Student: The target is 60S ribosomal protein L31, part of the large subunit of the eukaryotic ribosome, and the binder is a 68-residue minibinder.

Target sequence: MAKGAGKIKRSEDVVTREYTIHLKKLLHGIGFKKRAPRAVKEVKAFAKKMMGTDDVRVDTKLNKFLWSQGIKAVPGRVRVRLARKRNDDEEATDKLYTLCTHVVVERHQYKGLQTVNVDE

Starting binder: SENMTKEELREELEKALPFLKAMMEAGTASEEGEQIYLGIQKALEANREEWLRGVVEYYLEYKEKLAQ

The two are predicted to dock like this:
Amino acid sequence: MAKGAGKIKRSEDVVTREYTIHLKKLLHGIGFKKRAPRAVKEVKAFAKKMMGTDDVRVDTKLNKFLWSQGIKAVPGRVRVRLARKRNDDEEATDKLYTLCTHVVVERHQYKGLQTVNVDE
Amino acid sequence: SENMTKEELREELEKALPFLKAMMEAGTASEEGEQIYLGIQKALEANREEWLRGVVEYYLEYKEKLAQ
């Protein structure tokens, strides 16, 4: 787990935030053969960095969106909702996990979008 | 895979689907295998030669790693 977030107090375990991820910049210099699977990996790394959990789960609709232009091309950016939740499985190694879901945004609507907290 | 026709590419991917699905159901597919499964579905749906060829190359690399 990334230590940049510090220890997470129990009262702050559940948080939801929206981010725009600039995949074109993250993938700059990466070969074209496997961009879609690399984009999925980068989204997970971003979520781990921002939410502080090693257990990151990518929603099926988001996963399919990242593959929507084939294996060699990815959308230039993607809006995601990162929801950190309690893992109630007593056998779980990690107590928290992060679910990444797609926020559908029209291309012209990306301007001005900021990171926001979404209280749930 | 450079010399495969579109029909040959599709045939290769259609054979790969049940193999990968079985691995996923058995819990022996990696995250990479799960991504390839999704990629195959997308390539077959689009039915574009460039997409099919790219995913065939990825699948064959993955399959070769499994044999090591």

Where does the binder sit?

Tutor: The site combines the target's helical residues Pro37, Val40, Lys44, Asn63, Lys64, Trp67 and Ser68 with its loop residues Lys33, Lys34, Gln69, Gly70 and Ile71. The binder meets it with helices 2 and 3. All structures and outcomes here come from computed predictions, not from measurements. Each step is compared with the baseline, the best design so far.

Student: The first step is E31W/W51T/E57D. Binder Glu31 forms a salt bridge with target Lys44, Trp51 rests on target Gln69 and Gly70, and Glu57 grazes target Lys33. What happens?

Tutor: The variant is predicted to bind far worse, with no reliable placement on the target. Losing a charge pair or a broad aromatic surface could be responsible, but the replacements cannot be judged separately here.

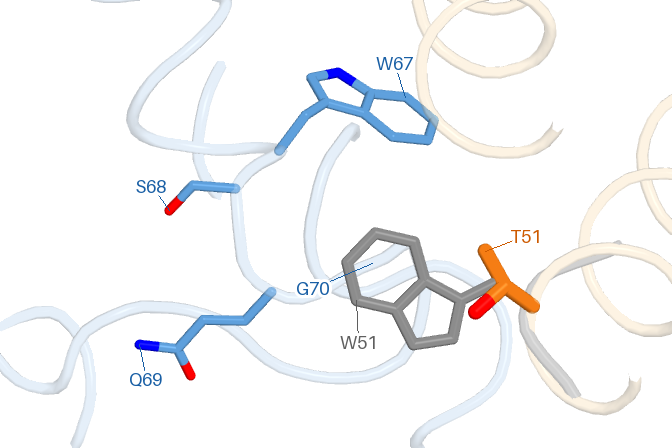
W51T overlaid on the earlier design's pose near target Trp67, Ser68, Gln69 and Gly70, with the old side chain gray, the new one orange and target residues blue. Each close-up shows one of several predicted models, with close polar atoms joined by dashes; some don't hold up in repeat predictions, and the text doesn't count them.

Student: What about G39T? Binder Gly39, in helix 2, just brushes target Trp67.

Tutor: Predicted binding is far worse, and the binder's position becomes uncertain. Glycine has no side chain, so it may let the helix sit close to that bulky indole ring.

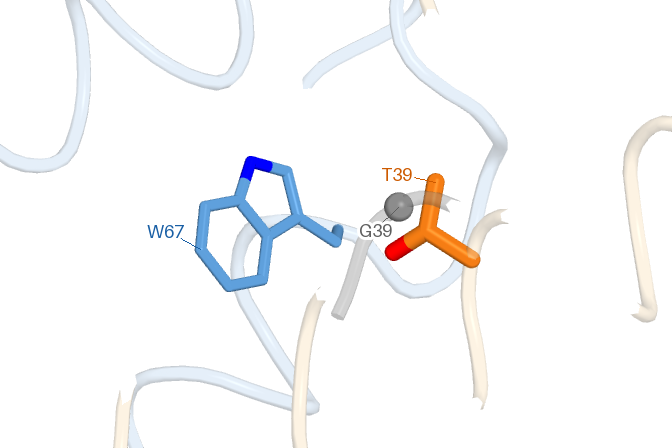
G39T beside target Trp67.

Student: Next is L38T/G39E/V55F. Besides that glycine, it replaces binder Leu38, which lies against target Asn63, Lys64 and Trp67, and Val55, which touches target Ile71.

Tutor: This is also predicted to bind far worse, without a dependable pose. Added polarity beside target Trp67 or crowding by the larger side chains might explain it.

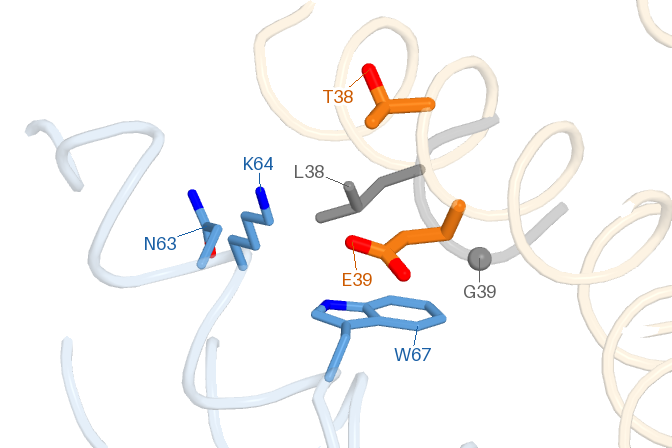
L38T and G39E near target Asn63, Lys64 and Trp67.

Student: And E31Q alone, at the glutamate paired with target Lys44?

Tutor: It is predicted to bind far worse, and no clear arrangement emerges. Glutamine has nearly the same shape but is neutral, which suggests that negative charge matters on this part of helix 2.

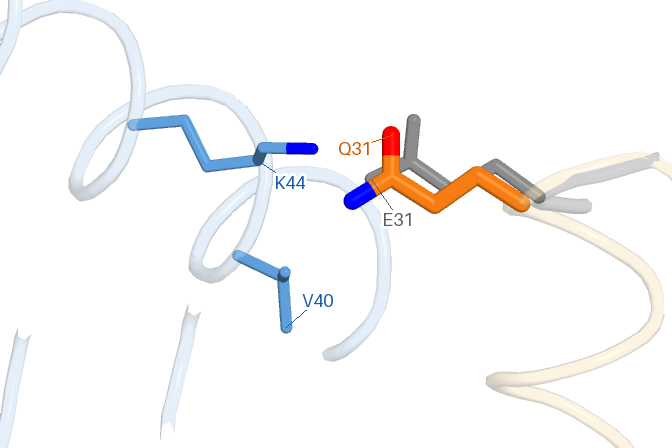
E31Q with target Val40 and Lys44.

Student: Y58E replaces a helix 3 tyrosine that lies against target Lys34, Pro37, Trp67 and Ile71. How does it fare?

Tutor: Far worse in predicted binding, with the pose unresolved. Glutamate could attract a lysine, but it probably cannot stand in for a ring covering this largely nonpolar patch.

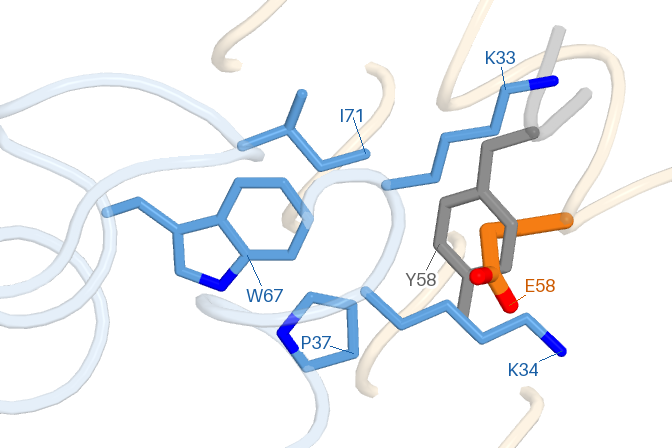
Y58E among target Lys33, Lys34, Pro37, Trp67 and Ile71.

Student: Binder Glu61, further along helix 3, makes a salt bridge with target Lys34. What does E61A do?

Tutor: The design is predicted to bind far worse and cannot be placed with confidence. Alanine has neither charge nor reach, so the pairing with the target loop likely helps hold this helix.

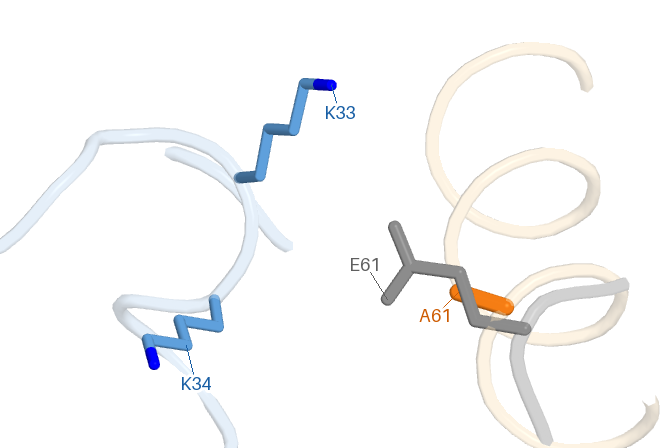
E61A near target Lys33 and Lys34.

Student: E31S/Q35E/K42V alters the partner of target Lys44 again. Binder Gln35 touches target Val40 and hydrogen-bonds to target Asn63 and Trp67, while binder Lys42 leans on target Lys64.

Tutor: Together they are predicted to bind far worse, leaving no trustworthy pose. The lost charge at position 31 might suffice, though glutamate at 35 also lacks glutamine's hydrogen-bond donor.

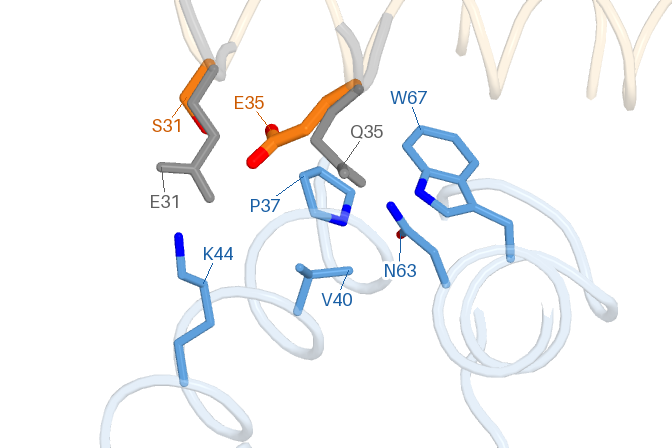
Q35E and E31S overlaid on the earlier design's pose, with target Pro37, Val40, Lys44, Asn63 and Trp67.

Student: Y58V returns to the tyrosine on target Lys34, Pro37, Trp67 and Ile71, this time with a nonpolar replacement.

Tutor: Again the prediction is far worse binding and an unsettled position. Being hydrophobic is apparently not enough, and valine may be too short to span the patch.

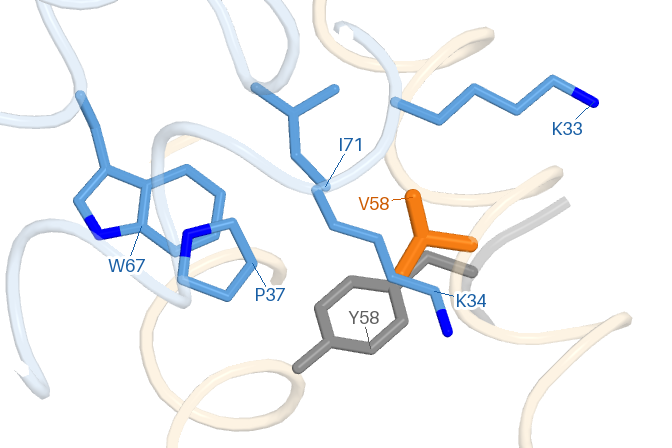
Y58V among target Lys33, Lys34, Pro37, Trp67 and Ile71.

Student: The baseline is still the starting design, then. What about E57A, at the helix 3 glutamate that grazes target Lys33?

Tutor: It is predicted to bind better and becomes the baseline. Ala57 has no lasting target contact, and binder Tyr58 stops touching target Trp67, so the contacts don't explain the gain. Alanine's strong preference for helices may contribute.

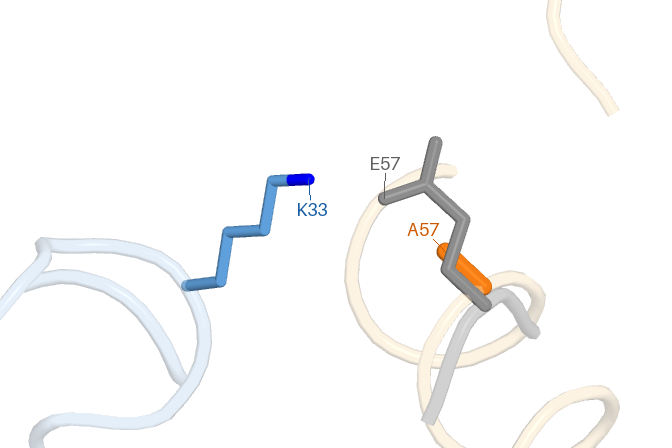
E57A beside target Lys33.

Student: Then comes W51H, where the helix 3 tryptophan rests on target Gln69 and Gly70.

Tutor: Predicted binding is far worse. His51 touches both loop residues, and binder Tyr58 regains target Trp67, so no missing contact accounts for it. The smaller ring may cover the loop less well in this particular background.

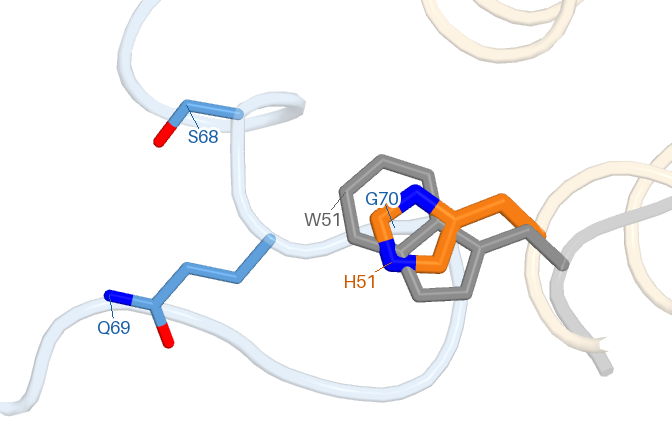
W51H near target Ser68, Gln69 and Gly70.

Student: L9M/K42V/W51H combines that replacement with two others. Binder Leu9, in helix 1, has no regular target contact, and Lys42, in helix 2, leans on target Lys64.

Tutor: This combination is predicted to bind better, and all three are carried forward. Met9 stays off the interface, Val42 meets target Lys64 and Trp67, and His51 touches target Gly70. Binder Gln41 gains target Lys64, and binder Val55 and Tyr58 gain target Trp67. Meanwhile, binder Leu38 leaves target Lys64 and Trp67, and Val55 leaves target Ile71.

Valine plausibly helps by removing a positive charge beside a target lysine and offering nonpolar surface to the indole, but its effect is not isolated. Since W51H alone fares badly, context evidently matters.

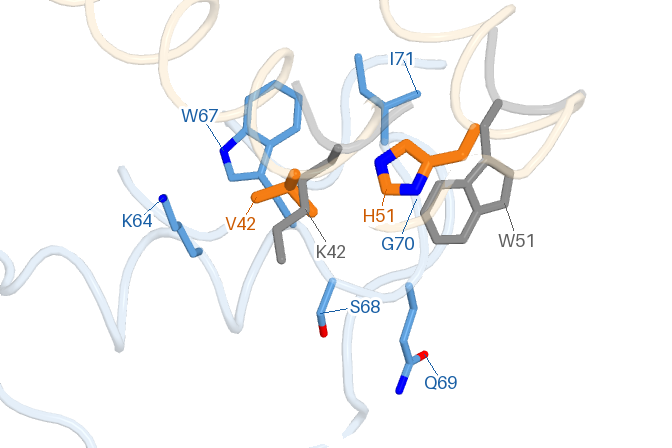
W51H and K42V with target Lys64, Trp67, Ser68, Gln69, Gly70 and Ile71.

Student: What of Q35Y/H51F/Y58F? Binder Gln35 hydrogen-bonds to target Asn63 and Trp67, His51 touches target Gly70, and Tyr58 covers target Lys34, Pro37, Trp67 and Ile71.

Tutor: That variant is predicted to bind far worse, with no convincing pose. Each replacement removes or moves a polar group, and tyrosine adds bulk at 35, so any could contribute.

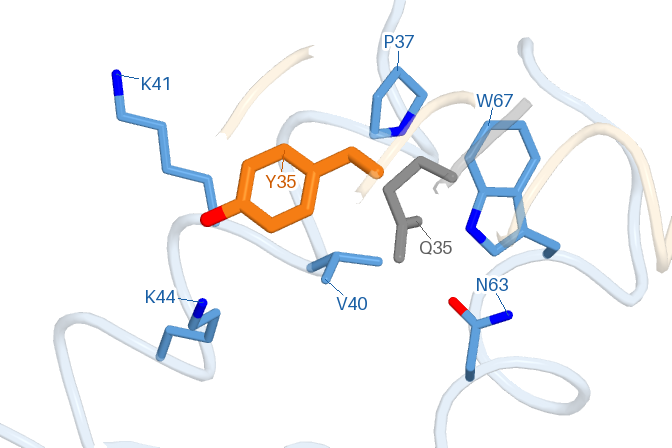
Q35Y among target Pro37, Val40, Lys41, Lys44, Asn63 and Trp67.

Student: L38V shortens a helix 2 leucine that now touches only target Asn63.

Tutor: The design is predicted to bind better, so Val38 joins the baseline. It contacts target Asn63, Lys64 and Trp67. Binder His51 picks up target Gln69, while Tyr58 loses target Pro37. The compact side chain may let the helix settle more snugly.

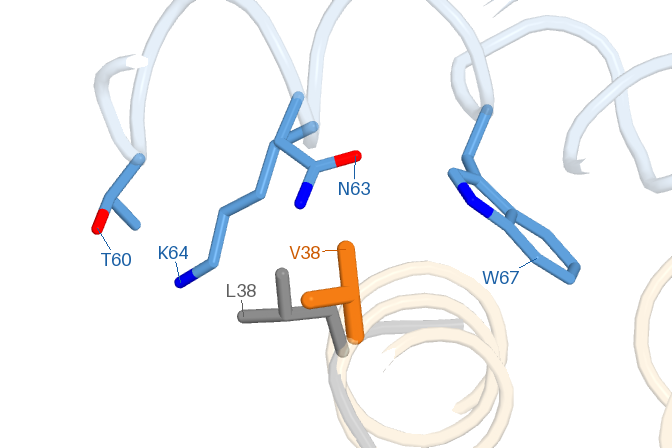
L38V with target Thr60, Asn63, Lys64 and Trp67.

Student: How does G54F fare? Binder Gly54, in helix 3, only skims target Ile71.

Tutor: Predicted binding is far worse. Phe54 reaches target Phe32, Lys33 and Ile71, but binder His51 loses target Gln69 and Gly70, and Val55 loses target Trp67. Binder Lys65 also approaches the like-charged target Lys34. The ring seems to make its contacts by displacing its neighbors.

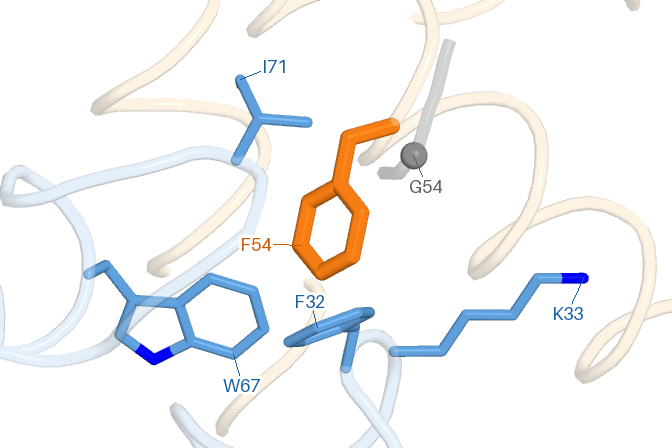
G54F near target Phe32, Lys33, Trp67 and Ile71.

Student: And G39Y, at the glycine brushing target Trp67?

Tutor: It too is predicted to bind far worse. Tyr39 lies against target Trp67, Gly70 and Ile71 and hydrogen-bonds to the Ile71 backbone, yet binder Val38 and Val55 both lose target Trp67. As with threonine and perhaps glutamate, a side chain here probably obstructs the close fit.

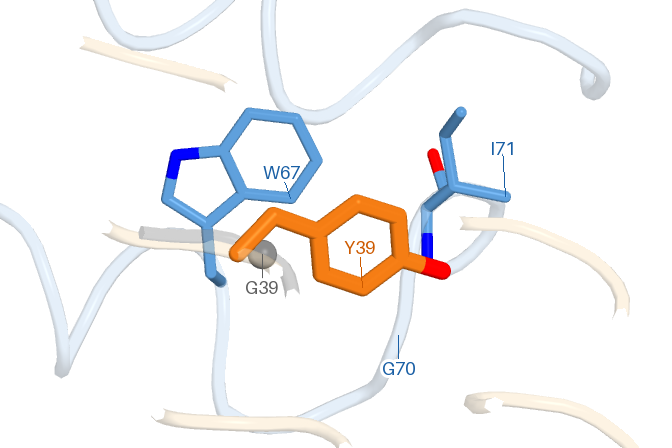
G39Y with target Trp67, Gly70 and Ile71.

Student: Next is V42S/H51L/V55L. Binder Val42 touches target Lys64 and Trp67, and Val55 touches the same tryptophan. His51 rests on target Gln69 and Gly70, hydrogen-bonding to the Gln69 backbone.

Tutor: The prediction is far worse binding. Ser42 hydrogen-bonds to the backbone of target Trp67, and Leu55 still touches that residue, but Leu51 keeps only packing against target Gln69. Binder Val38 loses target Trp67, and target Lys34 trades binder Glu61 for Glu32, with binder Lys65 nearby. This suggests a shifted interface, with no single replacement clearly responsible.

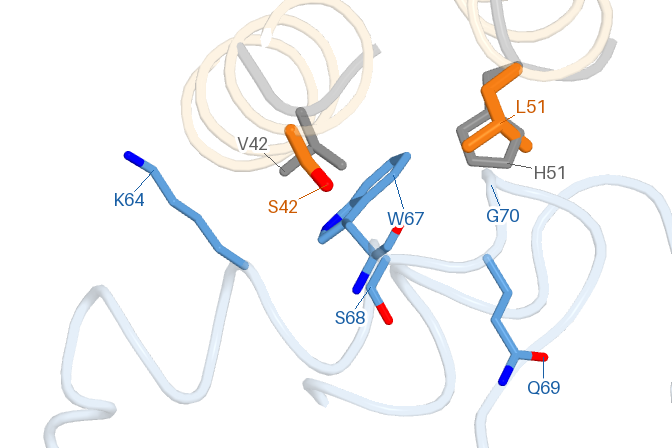
V42S and H51L near target Lys64, Trp67, Ser68, Gln69 and Gly70.

Student: Q35M replaces the glutamine that touches target Val40 and hydrogen-bonds to target Asn63 and Trp67. What follows?

Tutor: It is predicted to bind far worse. Met35 nestles against target Pro37, Val40 and Trp67 without those hydrogen bonds, while binder Val38 loses target Trp67 and His51 loses target Gln69. The amide's directional bonds likely align the helix in a way that nonpolar packing does not.

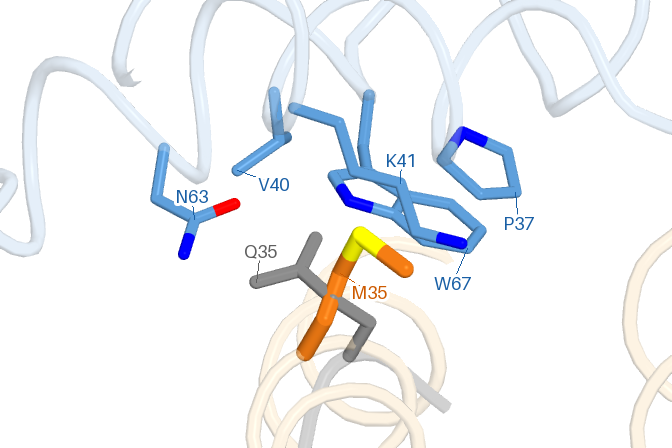
Q35M among target Pro37, Val40, Lys41, Asn63 and Trp67.

Student: What about V42K/H51M/Y58F? Binder Val42 meets target Lys64 and Trp67, His51 holds target Gln69 and Gly70, and Tyr58 covers target Lys34, Trp67 and Ile71.

Tutor: Binding is predicted to be far worse, and the placement is unreliable. The restored positive charge, the lost histidine or the missing hydroxyl could each matter. Y58F has appeared only in combinations, so its own cost is unknown.

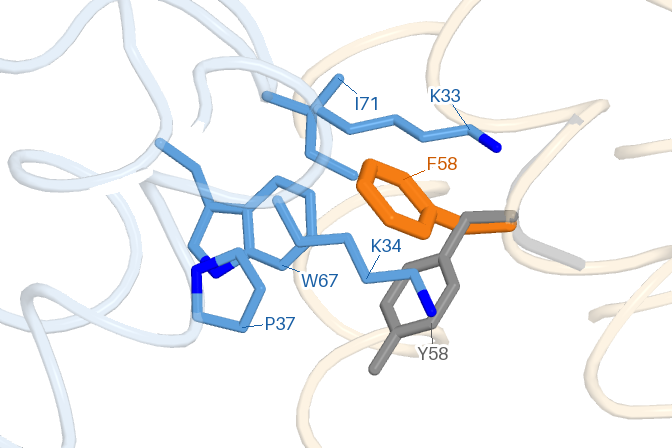
Y58F overlaid on the earlier design's pose, with target Lys33, Lys34, Pro37, Trp67 and Ile71.

Student: E31D shortens the side chain that pairs with target Lys44. How does it compare?

Tutor: It is predicted to bind about equally well, and the baseline keeps Glu31. Asp31 makes no persistent target contact. Given the earlier result with neutral glutamine, negative charge here may matter more than a fixed salt bridge, although the baselines differ.

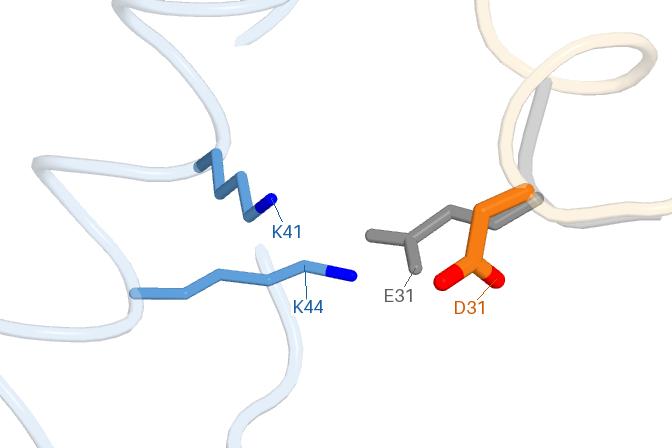
E31D near target Lys41 and Lys44.

Student: Which design is best overall?

Tutor: The one carrying L9M/L38V/K42V/W51H/E57A. It is predicted to bind far better than the start, with a confidently modelled interface.

Final binder: SENMTKEEMREELEKALPFLKAMMEAGTASEEGEQIYVGIQVALEANREEHLRGVVAYYLEYKEKLAQ

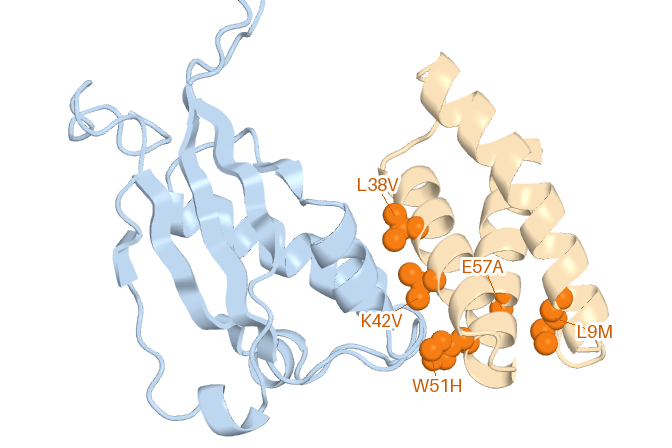
The whole final complex, with the target pale blue, the binder pale orange and side chains that differ from the start as orange spheres.

Student: So what does this target want from a binder?

Tutor: The predictions favor compact nonpolar side chains around target Trp67, supplied by binder Val38, Val42 and Val55, with Gln41 against target Lys64. They favor an amide at binder position 35 for hydrogen bonds to target Asn63 and Trp67, and tyrosine at 58 across target Lys34, Trp67 and Ile71. Binder His51 suits the target's Gln69 and Gly70 loop, but only with its accompanying replacements. Acidic residues are preferred at binder positions 31 and 61, facing target Lys44 and Lys34, whereas alanine serves at the peripheral position 57.

The predictions argue against neutralizing those two acids, giving up the Gln35 hydrogen bonds, removing the Tyr58 ring, or adding bulk at binder Gly39 and Gly54, where new contacts can come at the expense of existing ones.